# Design review: a nanobody against bacterial GlcG

The starting design is a 121-residue nanobody that lays its framework and CDR2 against helices of the bacterial protein GlcG, while CDR3 reaches the target's N-terminal segment and a nearby pair of strands. All structures and outcomes here come from computation, with no binding measured.

Target sequence: MTMITMDEARALITFAQTEAVKIGKPMTVVVVDTGGFVVCTDRMDGARPLTPSIAHAKAYTAAIMQRPTHMLKGWAESQPGFFAQIATMGHQPIVATDGGLTLKRDGEILGGIGISGGFGHEDEEICLAALNGLGYDTNFAQWNDLRQKPKG

Starting nanobody: EVQLVESGGGLVQPGGSLRLSCAASGRTSSIRANGWFRQAPGKGRELVASITSSGSYTYYPDSVEGRFTISRDNAKRMVYLQMNSLRAEDTAVYYCAAFSGERGRSANVYWGQGTQVTVSS

Numbering is sequential along each chain rather than by an antibody scheme. Target residues are always marked as such; all others are the nanobody's.

Framework residues F37, L47 and P61, with Y59 of CDR2, cover the helical face at target T14, F15, T18 and E19, and D62 forms a salt bridge with target K22. CDR1 and CDR2 meet the end of another helix around target G133 and L134. CDR3 attaches largely through backbone hydrogen bonds. Each trial modifies the current lead, the best design up to that point.

## 1. R32→K + F99→Q

R32 in CDR1 forms a salt bridge with target E8 and hydrogen bonds to target Y136 and the target L134 backbone. F99 in CDR3 packs against target E8, A11 and L134.

Predicted affinity for the target worsens sharply. The variant has no reliable docked position. Lysine offers fewer hydrogen bonds than arginine, and glutamine puts a polar group on a largely nonpolar patch, so either could be responsible.

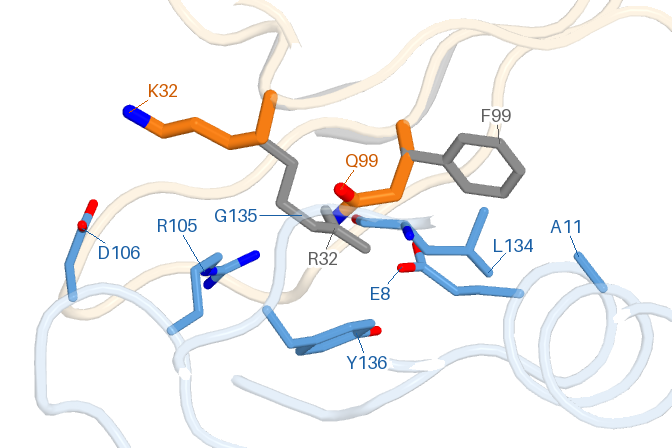
R32→K + F99→Q overlaid on the earlier pose near target E8, A11 and L134, with old side chains gray, new ones orange and target residues blue. Only one of the repeated predictions is pictured each time, with dashes for its possible hydrogen bonds; only those that persist from model to model count as bonds in the text.

## 2. G101→Y + A107→S

In CDR3, G101 only grazes target R105 and D106. A107 pairs its backbone with target M3 and T5 and packs on target I4.

The modelled interaction suffers. Y101 packs on target R105, D106 and E108, hydrogen bonding to the last. S107 bonds to target E8 but loses the backbone pairing, and R32 shifts its salt bridge from target E8 to target D106. The lost pairing may outweigh the gains, though neither swap is tested alone.

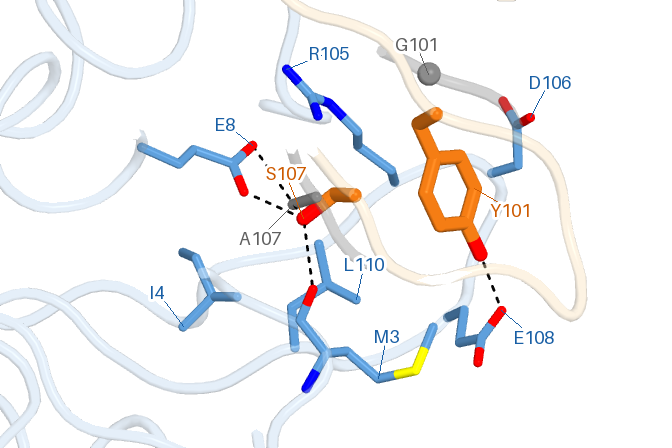
G101→Y + A107→S beside target M3, I4, E8, R105, D106 and E108.

## 3. V109→A

V109, late in CDR3, rests on target D7 and E8.

Of the current lead and this variant, the better predicted binder is the variant, so A109 is carried forward. Alanine touches only target D7, while A107 gains packing on target E8 and L47 gains contact with target T18. Some contacts of R32, Y59 and Y60 disappear. Removing branched, nonpolar bulk beside the acidic residues probably lets the loop settle more comfortably.

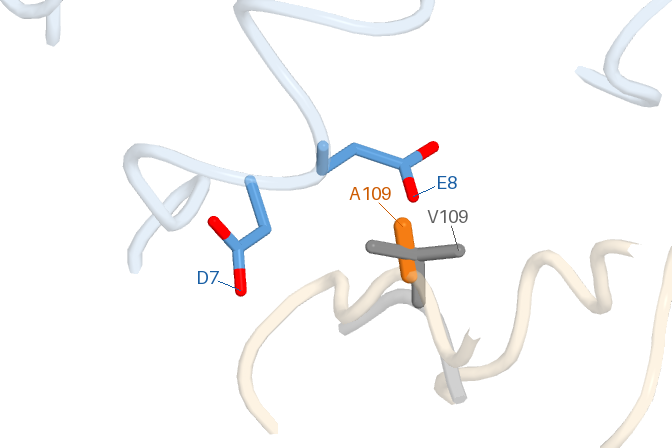
V109→A next to target D7 and E8.

## 4. E102→P

E102 in CDR3 hydrogen bonds through its backbone to target R105.

Computed affinity drops steeply, and no convincing complex emerges. Proline restricts backbone angles and lacks an amide hydrogen, so it plausibly disrupts the loop shape needed along this strand.

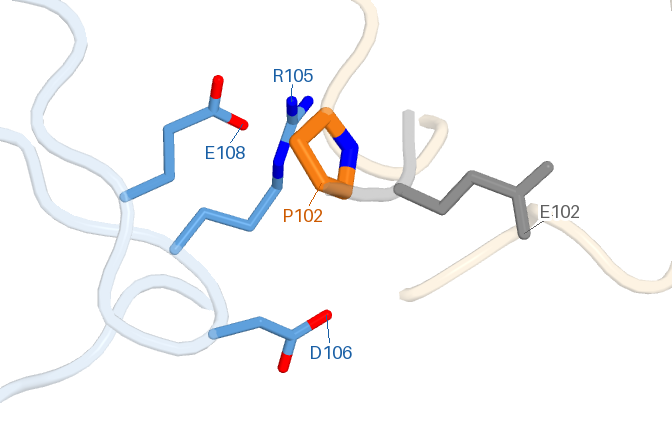
E102→P overlaid on the earlier pose near target R105, D106 and E108.

## 5. Y57→W

Y57 in CDR2 lies against target N132 and G133, at a helix end.

The predicted interaction suffers badly, leaving the nanobody's placement uncertain. Tryptophan stays aromatic, but its larger ring system may not fit as tyrosine does. The contacts offer no firmer explanation.

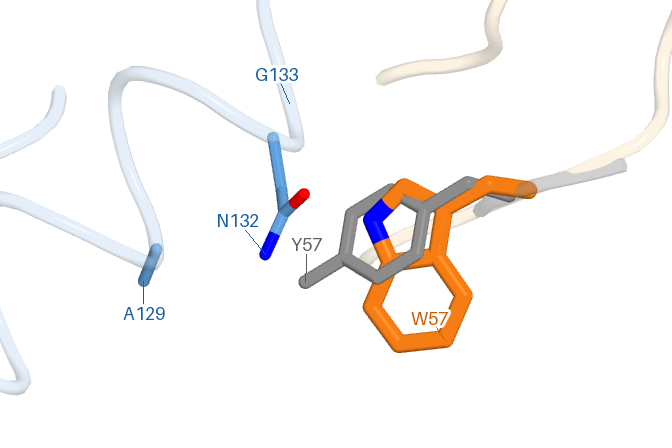
Y57→W overlaid on the earlier pose beside target N132 and G133.

## 6. R32→K + T52→S

In the current lead, R32 packs on target R105 and hydrogen bonds to the target G135 backbone. T52 in CDR2 just brushes target N132 and G135.

The current lead is by far the better predicted binder, and the variant finds no dependable pose. R32→K also features in trial 1, which casts suspicion on losing arginine's flat, hydrogen-bonding head, but both trials include a second swap.

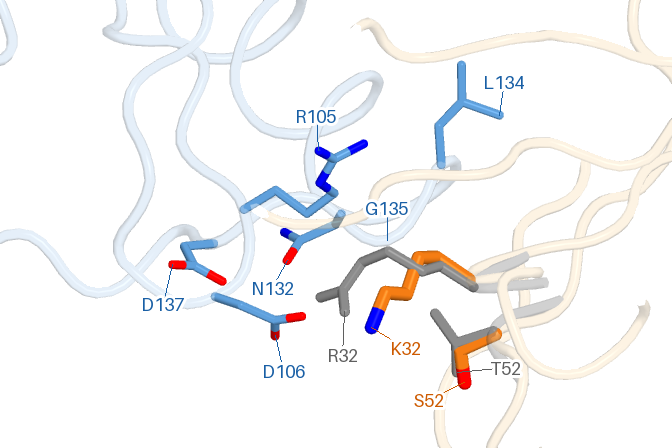
R32→K + T52→S overlaid on the earlier pose near target R105, N132 and G135.

## 7. Y59→N + N108→L

Y59 packs on target F15 and E19 and hydrogen bonds to the latter. N108 in CDR3 sits lightly against target T5 and E8.

Predicted affinity worsens greatly, with no trustworthy arrangement of the chains. Asparagine lacks tyrosine's reach and aromatic surface, while leucine brings nonpolar bulk to a polar spot. Both could contribute.

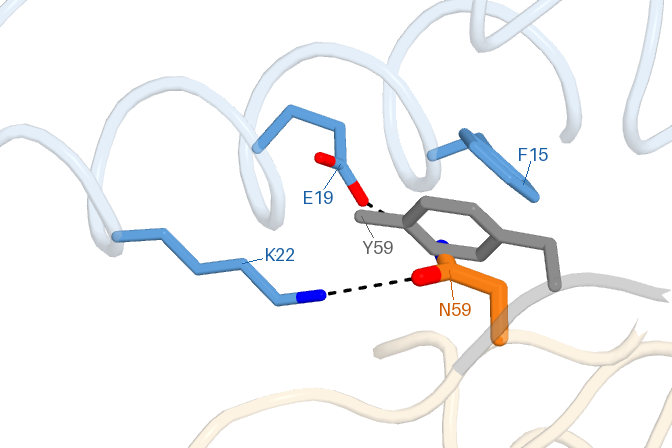
Y59→N near target F15, E19 and K22.

## 8. Y57→L + R103→K

Y57 covers target N132 and G133. R103 in CDR3 hydrogen bonds to the target D106 backbone and packs on target E108.

The modelled interaction suffers severely, and the docking becomes unreliable. Leucine lacks a flat ring, and lysine keeps arginine's charge without its bonding geometry. A need for tyrosine's shape at 57 would also fit trial 5, but the swaps cannot be separated here.

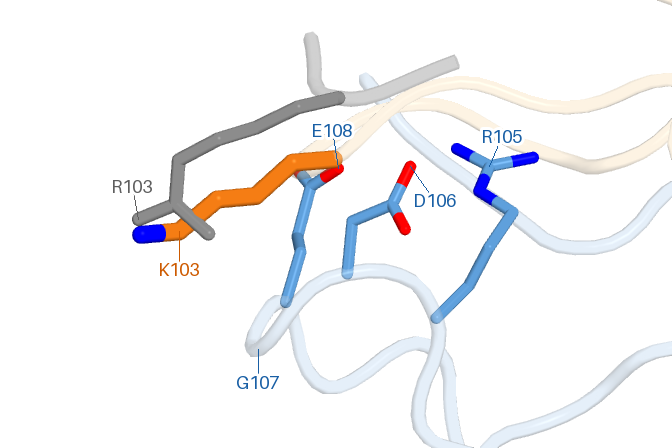
R103→K overlaid on the earlier pose beside target D106, G107 and E108.

## 9. G101→R + N108→T

G101 makes only glancing contact with target R105, as N108 does with target T5 and E8.

Of the two designs, the current lead is expected to bind better. T108 packs on and hydrogen bonds to target T5, and R101 packs on target R105. However, L47 loses its backbone bond to target T18, and R103 its packing on target E108. Bringing arginine against arginine may cost more than the new contacts return.

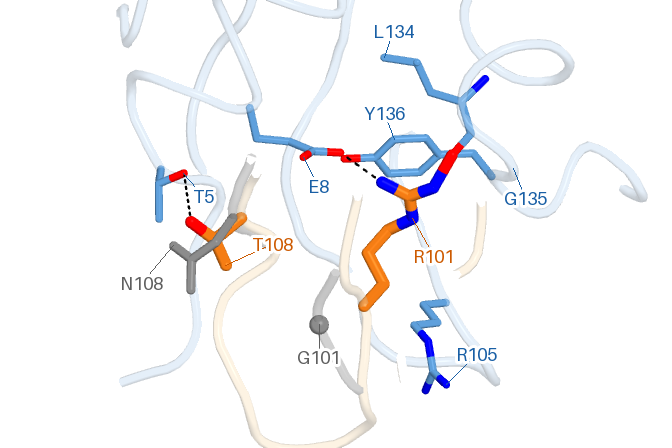
G101→R + N108→T near target T5, E8 and R105.

## 10. G101→Y + A107→S

This pair is now tried with A109 present. G101 skims target R105, while A107 pairs with the target M3 and T5 backbone and packs on target I4 and E8.

Computed affinity worsens. Y101 packs on target R105, D106 and L110 and bonds to target E108. S107 keeps the backbone pairing and bonds to target R105, but no longer packs on target I4. E102 and the nanobody's R105 lose their backbone bonds to target R105. Lost pairing at 107 therefore cannot explain both trials; more likely, this combination unsettles CDR3 in different ways.

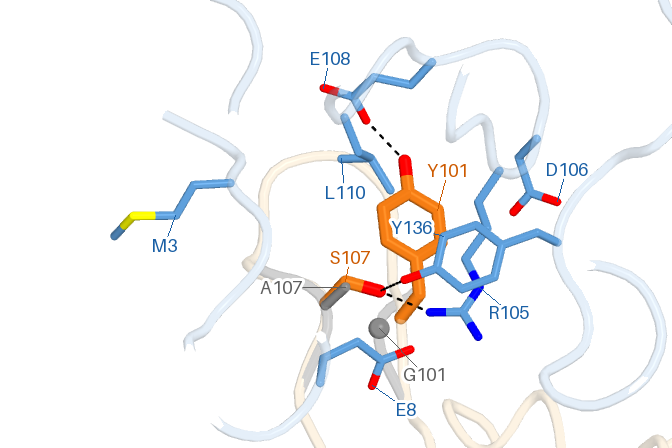
G101→Y + A107→S among target M3, E8, R105, D106, E108 and L110.

## 11. R103→M + R105→Y

R103 bonds to the target D106 backbone and packs on target E108. The nanobody's R105, also in CDR3, bonds through its backbone to target R105.

The predicted interaction suffers heavily, with no well-defined bound state. Methionine cannot supply arginine's side-chain hydrogen bonds, and the pair removes positive charge near an acidic turn. The tyrosine ring could also be awkward to accommodate.

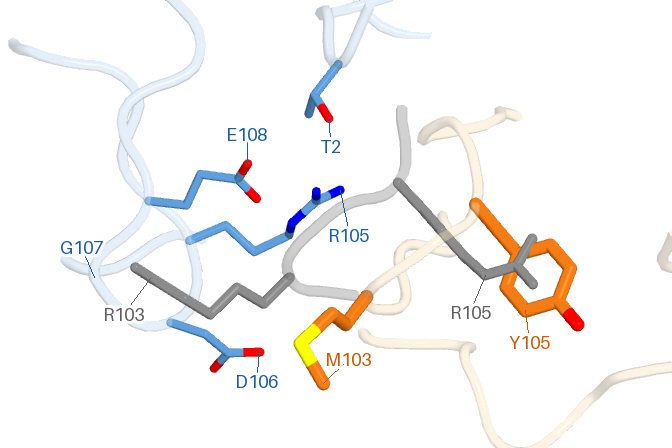
R103→M + R105→Y overlaid on the earlier pose near target R105, D106 and E108.

## 12. S106→F

S106 in CDR3 packs on target M3 and hydrogen bonds to its backbone.

The current lead is much the better modelled binder, and the variant cannot be placed with confidence. Phenylalanine removes the hydroxyl and probably crowds a loop running close to the target's N-terminus.

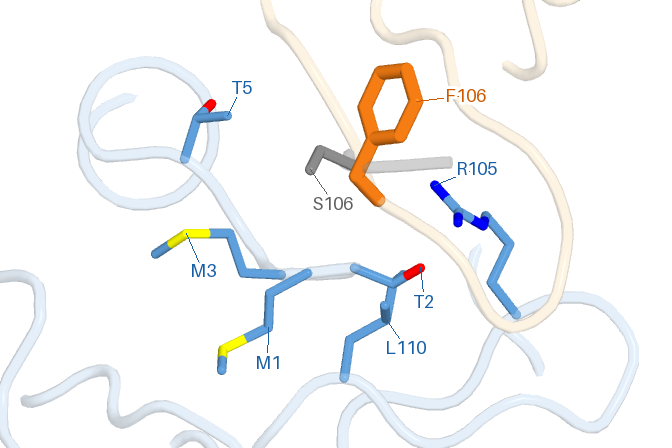
S106→F overlaid on the earlier pose near target T2, M3 and T5.

## 13. A107→E

A107 pairs with the target M3 and T5 backbone and tucks against target I4 and E8.

Predicted affinity falls markedly, and no credible pose remains. Glutamate is likely too long for this close approach, and its charge would sit near target D7 and E8.

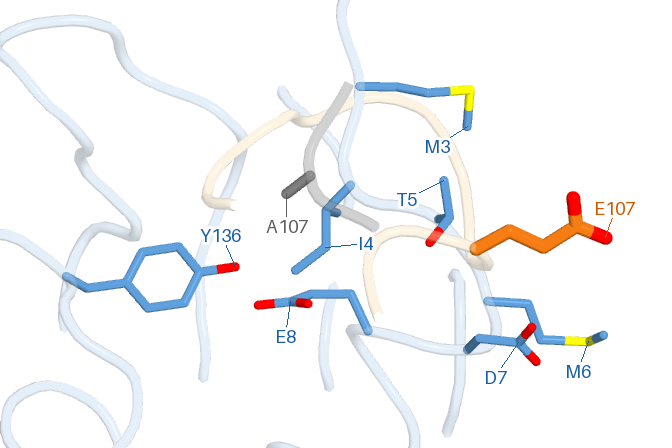
A107→E overlaid on the earlier pose among target M3, I4, T5, D7 and E8.

## 14. S50→T

S50 in CDR2 touches target G133 and hydrogen bonds to its backbone.

The computed interaction benefits, and T50 joins the current lead. Threonine packs on target F15, although this model lacks the bond to target G133 and L47's backbone bond to target T18. The extra methyl group probably fills space beside the aromatic ring.

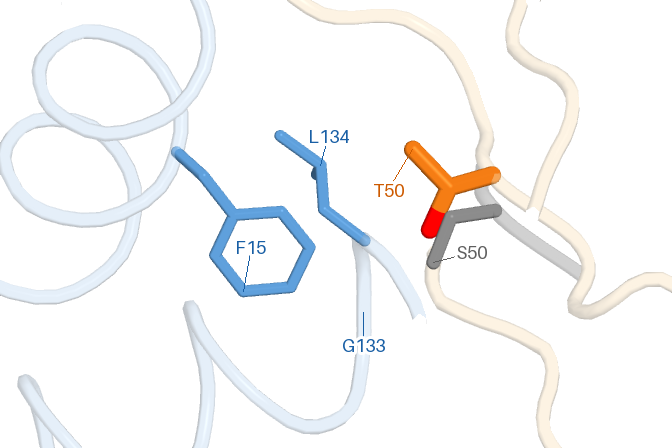
S50→T beside target F15, G133 and L134.

## 15. G101→H + N108→T

G101 has little contact beyond a brush with target R105, and N108 scarcely reaches target T5 and E8.

The better predicted binder is the variant, and both swaps are kept. H101 packs on target R105, D106, E108 and L110, hydrogen bonding to both acids, while T108 packs on target T5. R32 trades its salt bridge with target E8 for one with target D106, and S100 gains a backbone bond to target R105.

Histidine may suit this site because it is more compact than tyrosine and usually lacks arginine's charge. Trial 9 also has T108, but differs at 50 as well as 101, so neither swap can take sole credit.

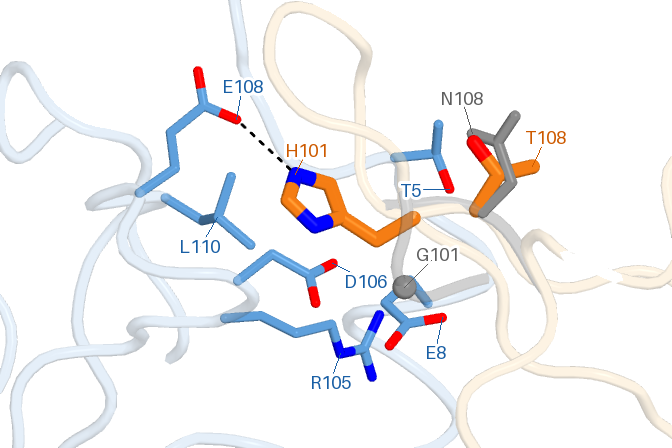
G101→H + N108→T near target T5, R105, D106, E108 and L110.

## 16. T50→S

In the current lead, T50 both packs on target F15 and bonds to the target G133 backbone.

Modelled affinity worsens. Serine keeps the hydrogen bond but loses the packing. Elsewhere, Y60 gains a backbone bond to target K22 and S106 loses its bond to target T2. Together with trial 14, this reversal suggests that the methyl against target F15 is what helps.

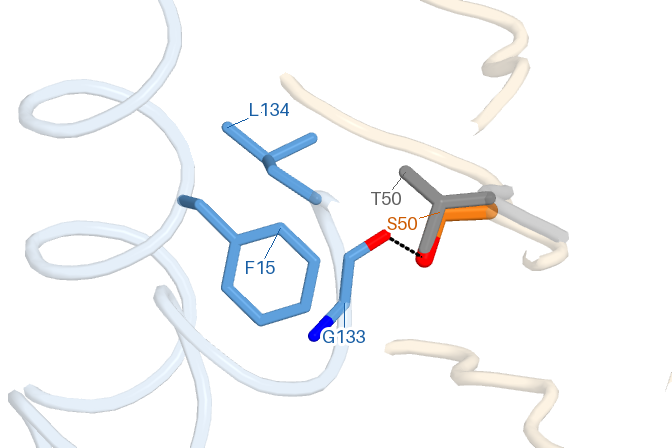
T50→S next to target F15, G133 and L134.

## 17. A109→Y

A109 packs against target D7.

The predicted interaction suffers greatly, and the complex has no settled geometry. With alanine outperforming both valine and tyrosine, limited room beside this helix is the likely explanation.

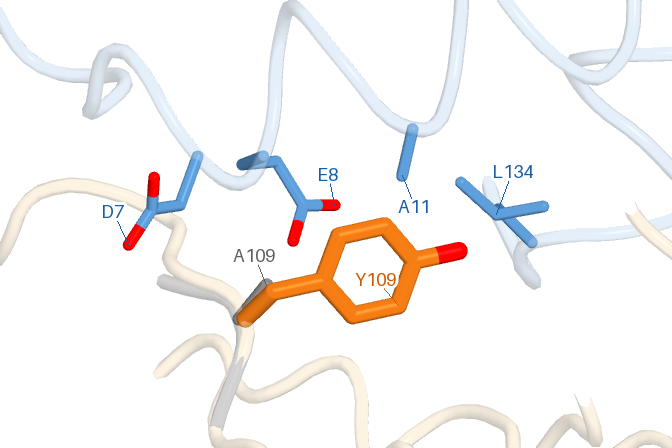
A109→Y overlaid on the earlier pose near target D7, E8 and A11.

## 18. R105→G

The nanobody's R105 now only fringes target M3, E108 and L110.

Neither design is clearly the better predicted binder, so the current lead stands. Glycine makes the same faint contacts, and R103 gains packing on target D106 and E108. The arginine side chain at 105 appears dispensable here, which hints that R103→M or the added ring mattered more in trial 11.

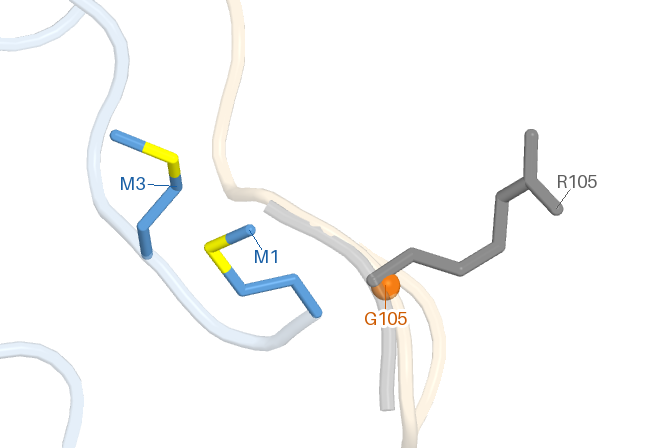
R105→G near target M1 and M3.

## The final design

The best design carries S50→T + G101→H + N108→T + V109→A. It is predicted to bind far better than the start, with a confidently modelled interface.

Final nanobody: EVQLVESGGGLVQPGGSLRLSCAASGRTSSIRANGWFRQAPGKGRELVATITSSGSYTYYPDSVEGRFTISRDNAKRMVYLQMNSLRAEDTAVYYCAAFSHERGRSATAYWGQGTQVTVSS

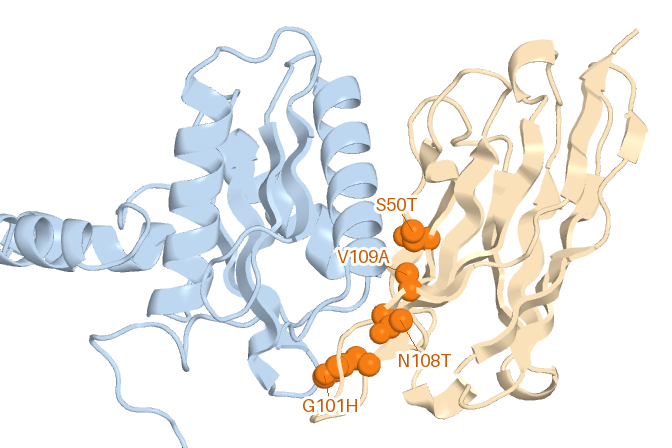
The whole final complex, with the target pale blue, the nanobody pale orange and side chains that differ from the start as orange spheres.

## What this target wants

On the helices, the predictions favor aromatic and nonpolar cover: F37, L47, Y59 and P61 over target T14, F15 and T18, and A33 and F99 against target L134. Y59 also bonds to target E19, and D62 pairs with target K22. Position 50 does best with threonine, which reaches target F15 while bonding to target G133. Tyrosine is the safest choice at 57, where tryptophan fares poorly.

At the turn from target R105 to E108, the models favor hydrogen-bond donors: arginine at 32 and 103 and histidine at 101, though the evidence comes from paired swaps. Proline at 102 is best avoided, while 105 tolerates glycine.

Along the target's N-terminal segment and adjoining helix, the predictions favor close backbone pairing and small side chains: serine at 106, alanine at 107 and 109, and tentatively threonine at 108. The main things to avoid there are large rings at 106 or 109 and negative charge at 107, beside target D7 and E8.